Researcher: How does a binder grip a surface where acidic and basic side chains surround small hydrophobic patches and exposed backbone? The target is a PemK family protein from Halobacteria.

Target sequence: MTESEPAFDDLERGHIVLAPDPFKSDTDITRPWVVVNNEHHPFDAQQYVVMGLTTQTWYDARVPLNDDDYSHRQAPRDSSIVPHAVASLQPQLITDYVCRVRDEPLDLAVEMLLAYLR

Starting nanobody, numbered sequentially along the chain: EVQLLESGGGEVQPGGSLRLSCAASGFTDDDYLMSWYRQAPGKQREWVSHIWYDGDTGYAESVKGRFTISRDNAKNTLYLQMSSLRAEDTAVYYCARALAGGDYYRKVWGQGTLVTVKP

A model of the two together, with the target as the first chain:
């Protein structure tokens, strides 16, 4: 059964979306972001904590995603979560829903971010 | 640089059908996501349908079952087959393509084609 795609104001942890990079002025340029917050976010559904994805493999500060990590095989190929590429994202900036990622790589990415902060 | 040109719009009676086309020209990377949007007078542009690089499709609830998105990679063309058209489908229809370029996806928009469903 194909489920309907989530509304952008109804995203959950693990959802991957396309949205602009806050450091780019061109709104026609987007990148993939994965939602890493849970429902305890004080502004859940109005803002999300997201981490960027990258196809670059030249450094170790990433969490690689393989095919088994995605709920659907239409996800960005050869991508990794970049824990230090963390941002707050409003639903109004999201242009597309992509897929969902399992909790395991998300948990690892969060642990990596915590290691940078504590 | 990719340029997009929509065609196939026009006037149609309620219940009628139209097929929109979106031809791409110029340099292209692999298309990651191709989409149709529409904008009715005085309203915000809204998403209608998309098709992913692997062929999976999605539709807005308001058009599900009436519209079919498809593509022809050999012709570099995106289609929207519209049937059972209603007055609320009247809008300028835009195609958009998200082209993968490493870590960034460039969304390219067409100029739009007008669909008018007469009462």
């Amino acid at each position: 059964m194909t489920e309907s795609e989530p509304a952008f104001d109804d995203l959950e942890r693990g959802h991957i979306v396309l949205a602009p990079d806050p450091f780019k002025s061109d709104t026609d340029i987007t990148r993939p972001w994965v939602v890493v917050n849970n429902e305890h976010h004080p502004f859940d559904a109005q803002q999300y904590v997201v981490m960027g994805l990258t196809t670059q493999t030249w450094y170790d500060a990433r969490v690689p995603l393989n095919d088994d990590d995605y709920s659907h095989r239409q996800a960005p190929r050869d991508s990794s979560i970049v824990p230090h590429a963390v941002a707050s994202l409003q639903p109004q900036l999201i242009t597309d829903y992509v897929c969902r990622v399992r909790d395991e790589p998300l948990d690892l990415a969060v642990e990596m971010l915590l290691a940078y902060l504590r | 640089e990719v340029q997009l040109l929509e065609s196939g719009g026009g006037e149609v009676q309620p219940g009628g059908s139209l097929r929109l086309s979106c031809a791409a020209s110029g340099f292209t990377d692999d298309d990651y996501l191709m989409s149709w949007y529409r904008q009715a007078p005085g309203k915000q542009r809204e998403w209608v349908s998309h098709i992913w690089y692997d062929g999976d499709t999605g539709y807005a609830e308001s058009v599900k079952g009436r519209f079919t998105i498809s593509r022809d990679n050999a012709k570099n063309t995106l289609y929207l087959q519209m049937s059972s058209l209603r007055a609320e489908d009247t809008a300028v229809y835009y195609c958009a393509r998200a082209l993968a370029g490493g870590d960034y996806y460039r969304k390219v928009w067409g100029q739009g084609t007008l669909v008018t469903v007469k009462p």

Modeller: The structures and binding changes here are computed predictions, not observations. Initially, the binder's CDR3 hydrogen-bonds to the backbone of target Asp28 and Thr30, while its Leu33 rests against target Asp96 and its Trp52 against target Tyr97 and Val98. Each mutant is built on and compared with the best design so far, the reference.

Researcher: Is Asp56Ser/Asp103Asn/Tyr105Leu a weaker or stronger partner for the target?

Modeller: Stronger, by prediction, so it becomes the reference. Ser56 in CDR2 gains a hydrogen bond to target Arg73. In CDR3, Asn103 keeps bonds to target Thr54 and the Thr55 backbone but loses the Thr55 side chain, while Leu105 retains target Leu18 and gives up Pro32. No replacement can be credited alone.

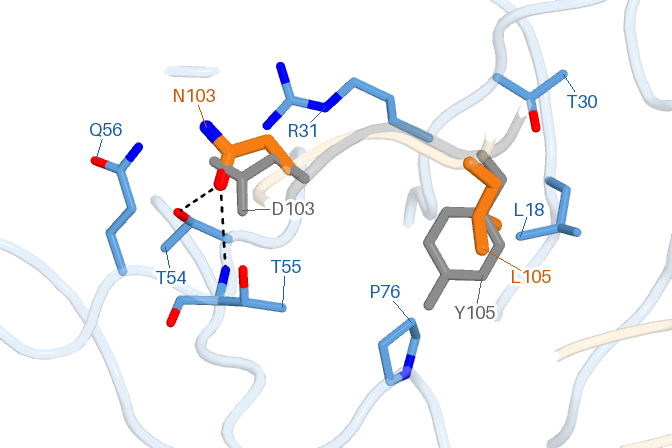
Asp103Asn/Tyr105Leu, with old side chains gray, new ones orange, and target residues including Leu18, Thr54 and Thr55 blue. Dashes in these pictures mark polar contacts in a single prediction; the discussion ignores those that don't recur across predictions.

Researcher: Would Leu33Trp/Ala100Pro/Leu105Tyr bind better or worse than the reference?

Modeller: Far worse, as modelled, with no reliable placement. In the reference, these positions touch target Asp96, Pro76 and Leu18, respectively. Added bulk or a proline-stiffened CDR3 might spoil that fit.

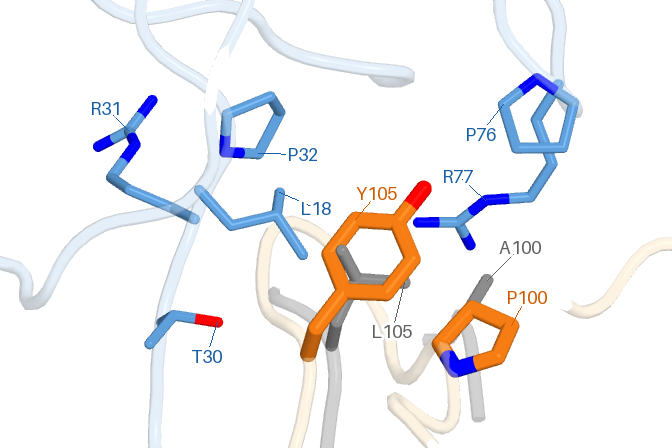
Leu105Tyr/Ala100Pro near target Leu18, Thr30 and Pro76.

Researcher: How does Gly58Asp/Leu105Tyr/Lys107Arg stack up?

Modeller: Far behind in predicted binding. Binder Gly58 has no steady contact beforehand, while Leu105 and Lys107 pair with the target backbone. The mutant's position is too uncertain for contacts to explain the loss.

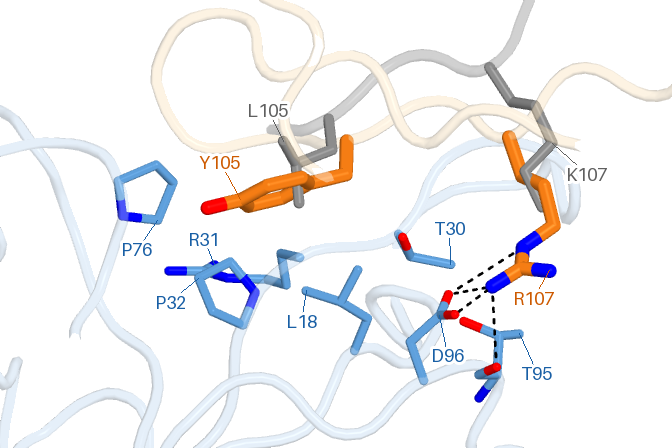
Leu105Tyr/Lys107Arg near target Leu18, Thr30 and Asp96.

Researcher: Would Tyr32His/Leu33Tyr/Trp52Arg/Ser56Asp mature affinity?

Modeller: No, predicted affinity erodes sharply, and no dependable complex emerges. The reference packs Tyr32 against target Ala75 and Pro76, and Trp52 against target Arg73, Asp96, Tyr97 and Val98. Arginine would replace Trp52's broad ring with a positive charge near Arg73, one possible cause.

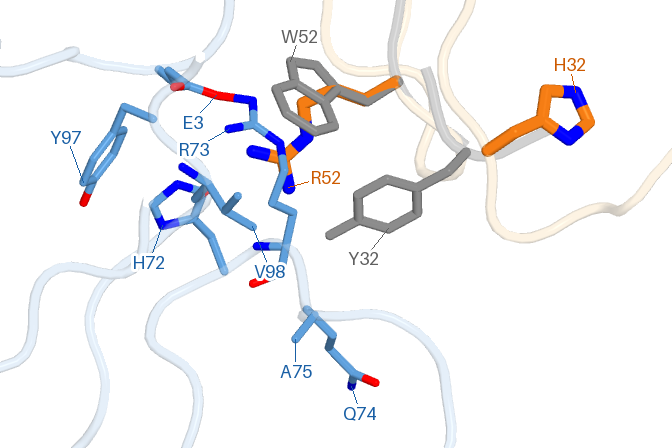
Trp52Arg/Tyr32His, overlaid on the reference pose, near target Arg73, Gln74 and Val98.

Researcher: Is Tyr32Asn/Asp54Arg/Ser56Ala/Leu105Phe an upgrade or a downgrade?

Modeller: A large predicted downgrade. Ala56 lacks the hydroxyl that bonds to target Arg73, and Asn32 lacks the ring that meets target Pro76. Without a trustworthy pose, these remain only suspects.

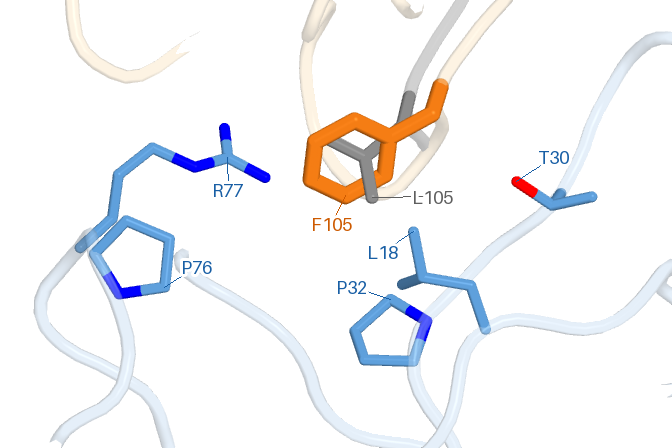
Leu105Phe near target Leu18, Thr30 and Pro32.

Researcher: Is Trp52Arg/Asn103Asp/Leu105Tyr a weaker or stronger partner?

Modeller: Much weaker, the prediction suggests, with no settled binding mode. Binder positions 103 and 105 merely regain their starting residues, so suspicion falls on losing Trp52's packing.

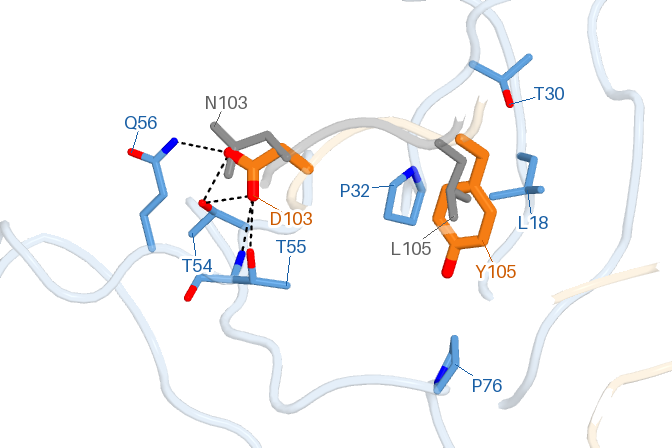
Asn103Asp/Leu105Tyr near target Leu18, Thr54 and Thr55.

Researcher: Would Asp31Glu/Asn103Asp/Arg106Tyr/Lys107Arg bind better or worse?

Modeller: Better, as computed, and all four carry forward. Asp103 forms a salt bridge with target Arg31 and bonds to both Thr54 and Thr55. Tyr106 packs against target Ile29, where arginine only grazed Asp28. Arg107 keeps its backbone bond to target Asp28 and adds a salt bridge to Asp96. Glu31 makes no steady contact, so CDR3's better charge pairing and packing plausibly account for the gain together.

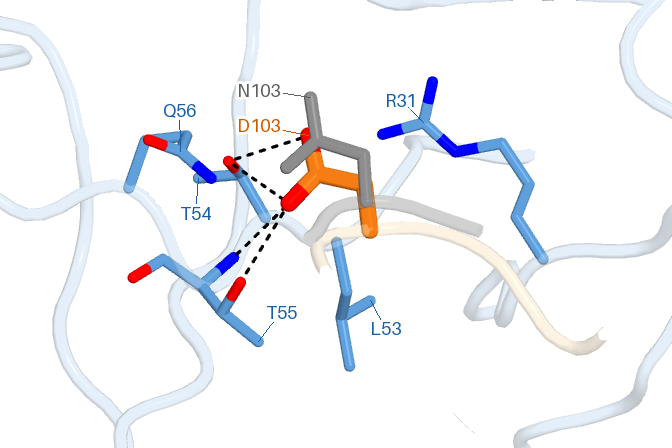
Asn103Asp near target Arg31, Thr54 and Thr55.

Researcher: How does Leu105Tyr alone compare with this reference?

Modeller: Ahead in predicted binding, making it the new reference. Like leucine, tyrosine touches target Leu18 and pairs with the Thr30 backbone, so local contacts don't explain the gain. The binder shifts, however: its Tyr32 lets go, Glu31 forms a salt bridge with target Arg77, Ser35 bonds to target Asp96, and Tyr37 to the target's Thr95 backbone. The same replacement appears in earlier losing mutants, so context evidently matters.

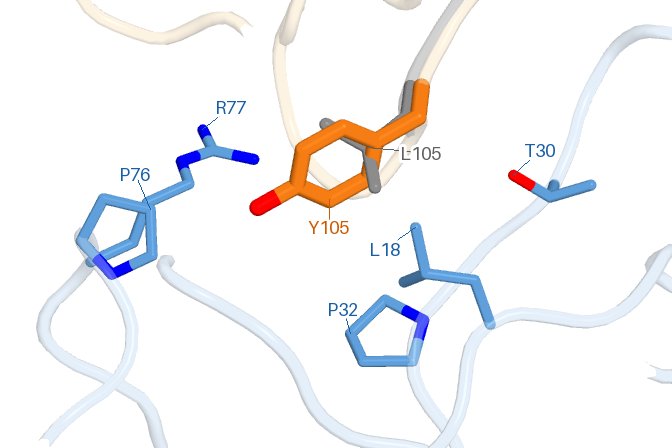
Leu105Tyr near target Leu18, Thr30 and Pro32.

Researcher: Would Trp52Phe/Tyr53Thr/Gly58Asp/Gly101Asp count as affinity-maturing?

Modeller: No, computed affinity falls steeply. Phe52 still reaches target Val98, but Thr53 loses tyrosine's bond to the target's Pro76 backbone. Asp58 sits near target Glu5, where like charges may repel, and Asp101 finds no steady partner.

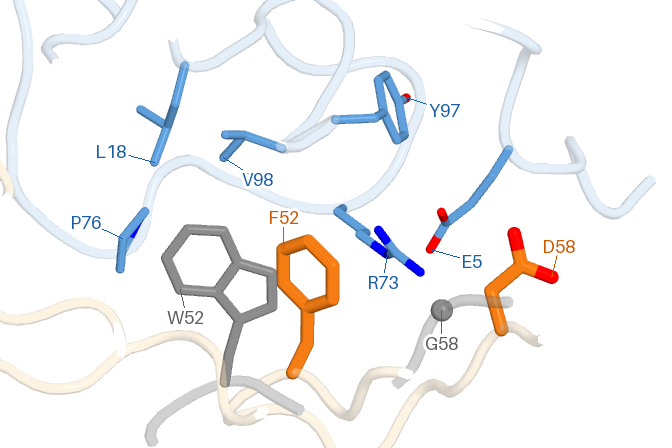
Trp52Phe/Gly58Asp near target Glu5, Arg73 and Val98.

Researcher: Is Leu33Trp/Gly58Asp/Ala98Leu an upgrade or a downgrade?

Modeller: A major downgrade, as modelled. Trp33 adds a hydrogen bond to target Asp96, Leu98 reaches target Leu18, and Asp58 has no steady contact. Yet binder Ser35 and Tyr37 lose their bonds to Asp96, suggesting the new contacts displace better ones.

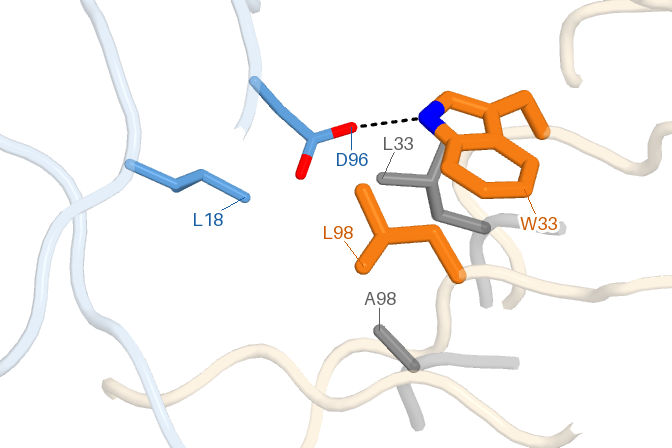
Leu33Trp/Ala98Leu near target Leu18 and Asp96.

Researcher: Does Trp52Pro/Ala100Pro/Tyr106Glu make a weaker or stronger partner?

Modeller: Far weaker in prediction, and it cannot be placed with confidence. It removes the rings that cover target Val98 and Ile29, and the prolines may also distort CDR2 and CDR3.

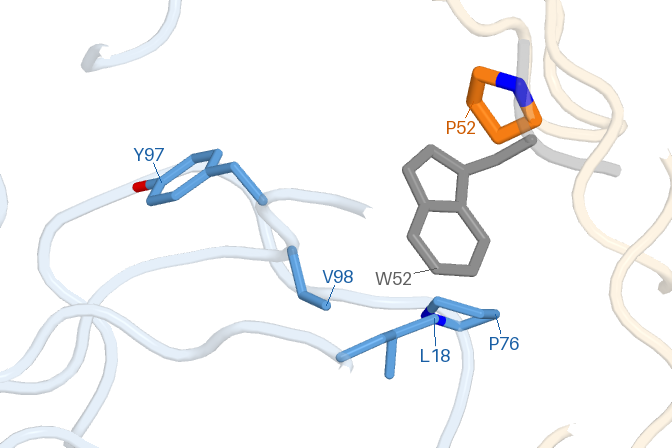
Trp52Pro, overlaid on the reference pose, near target Tyr97 and Val98.

Researcher: Would Leu33Trp by itself bind better or worse?

Modeller: Much worse, by prediction. This CDR1 position still packs against target Asp96, now also bonding to it and touching Leu18. But binder Ser35 and Tyr37 again lose Asp96, and framework Trp47 leaves target Phe8. Leucine probably leaves room for a polar network that tryptophan crowds out.

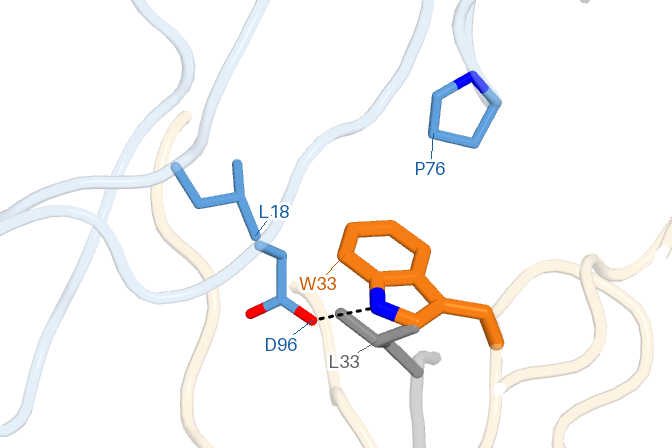
Leu33Trp near target Leu18, Pro76 and Asp96.

Researcher: How does Tyr104Gln stack up?

Modeller: Far behind, as computed. Tyr104 hydrogen-bonds to target Asp21 and nestles among Lys24, Ile29 and Arg31. Glutamine keeps only the Ile29 contact, and the binder shifts. This pocket seems to need a broad ring with a polar tip.

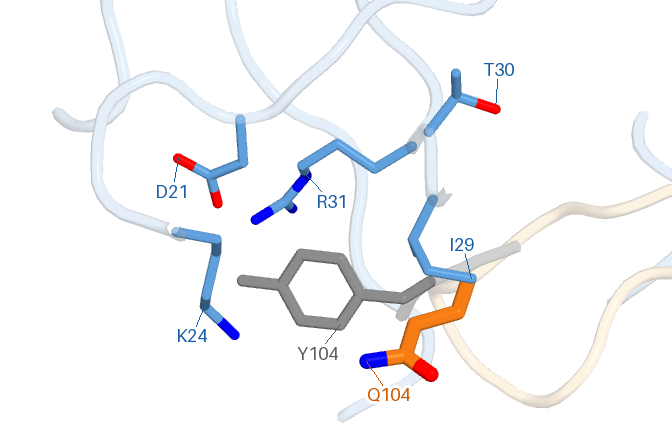
Tyr104Gln near target Asp21, Lys24, Ile29 and Arg31.

Researcher: Would Ser56Glu mature affinity?

Modeller: No, modelled affinity drops heavily. Serine now only brushes target Arg73, whereas glutamate forms a salt bridge with it. Meanwhile, binder Glu31 loses its bridge to target Arg77, and binder Lys64 its packing against target Thr2. That trade may be unfavorable, though it hardly explains so large a loss.

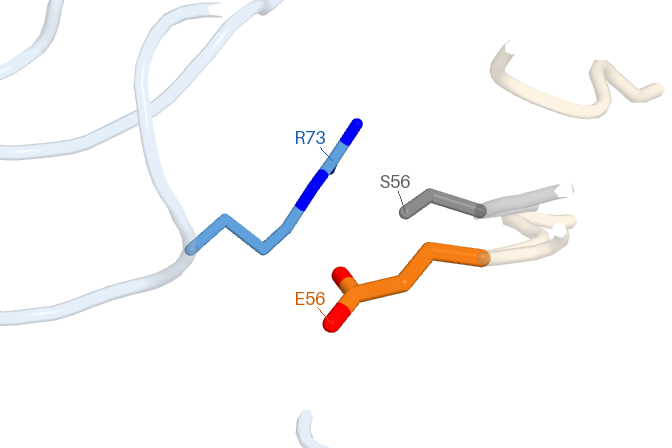
Ser56Glu beside target Arg73.

Researcher: Is Leu33Trp/Trp52Pro/Ala100Pro an upgrade or a downgrade?

Modeller: A severe predicted downgrade, with no credible docked arrangement. Trp33 is already costly alone, and Pro52 removes the ring lying against target Val98, but their shares cannot be separated from Pro100's.

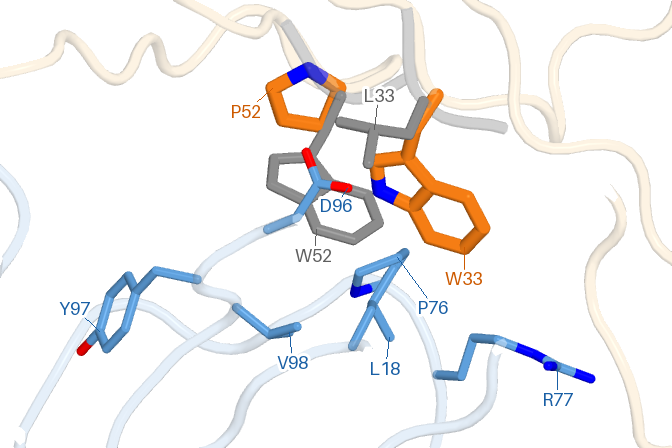
Trp52Pro/Leu33Trp, overlaid on the reference pose, near target Asp96, Tyr97 and Val98.

Researcher: Is Tyr106Glu a weaker or stronger partner?

Modeller: Much weaker, the model suggests. Tyrosine packs against target Ile29, while glutamate only skims Ile29 and Asp28, and some framework contacts with the target's N-terminus disappear. A carboxylate probably suits neither the hydrophobic neighbor nor the acidic one.

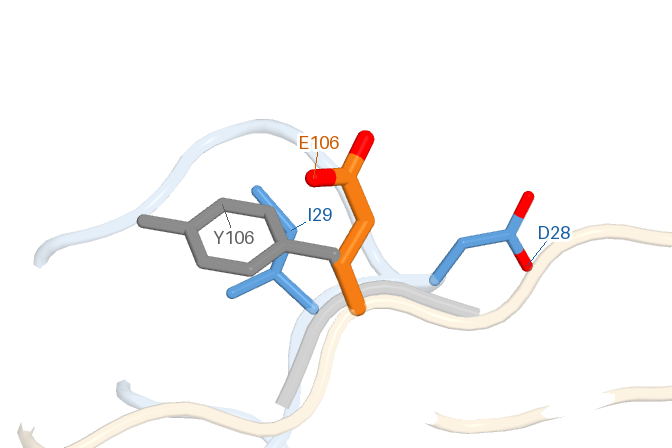
Tyr106Glu near target Asp28 and Ile29.

Researcher: Would Ser35Asp/Ser56Asp/Arg107Leu bind better or worse?

Modeller: Far worse, as predicted. Asp35 puts a like charge beside target Asp96 in place of a hydrogen bond. Leu107 keeps the backbone pairing with target Asp28 but loses the Asp96 salt bridge and Thr95 bond. Asp56 makes no steady contact. Poor charge matching around Asp96 is a likely cause.

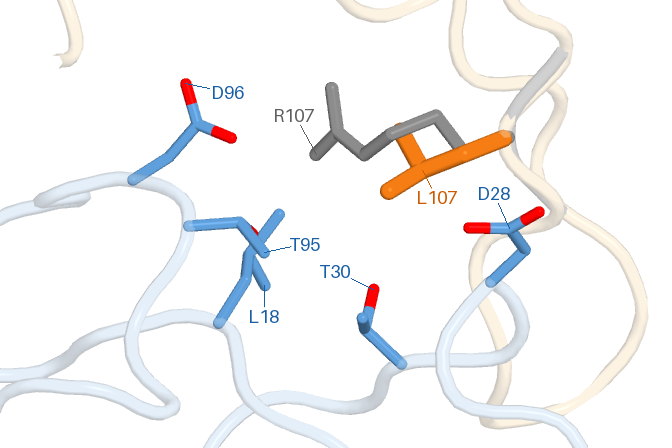
Arg107Leu near target Asp28, Thr95 and Asp96.

Researcher: How does Asp54Leu/Gly58Ala/Tyr105Phe compare?

Modeller: Far behind in computed binding, with its placement unresolved. In the reference, Asp54 and Gly58 only graze target Gln74 and Glu5. Phenylalanine could in principle preserve Tyr105's packing and backbone bond, so the contacts leave this unexplained.

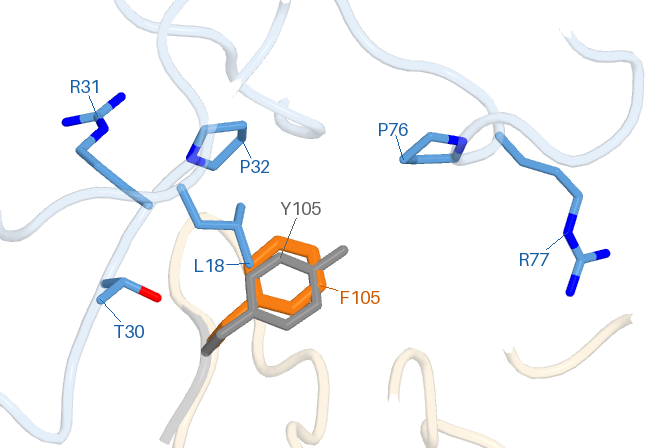
Tyr105Phe near target Leu18, Thr30 and Pro32.

Researcher: Which design is best overall?

Modeller: The one carrying Asp31Glu/Asp56Ser/Arg106Tyr/Lys107Arg, with Asp103 and Tyr105 restored. It is predicted to bind far better than the start, with moderate confidence in its interface.

Final sequence: EVQLLESGGGEVQPGGSLRLSCAASGFTDDEYLMSWYRQAPGKQREWVSHIWYDGSTGYAESVKGRFTISRDNAKNTLYLQMSSLRAEDTAVYYCARALAGGDYYYRVWGQGTLVTVKP

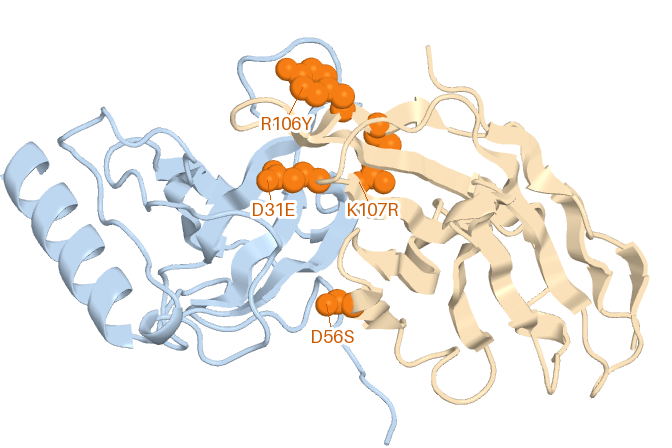
The final complex, with the target pale blue, the binder pale orange and side chains differing from the start as orange spheres.

Researcher: What does this target want from a binder?

Modeller: The predictions favor a CDR3 that pairs with the backbone of target Asp28 and Thr30. Its Tyr104 fills the pocket by target Asp21, Tyr105 covers target Leu18, and Tyr106 covers target Ile29, each supported by a single replacement. Evidence from combinations favors acidic Asp103 by the target's threonines and basic Arg107 by target Asp96.

Around that aspartate, the predictions prefer the binder's modestly sized Leu33 and the hydroxyls of Ser35 and Tyr37. In CDR2 they favor a small Ser56 and, less directly, aromatic Trp52 against target Val98. They disfavor tryptophan at binder position 33 and glutamate at 56 or 106 and, tested only in combination, loop prolines and aspartate at 35 or 58. A new contact seems worthwhile only when it outweighs those it displaces.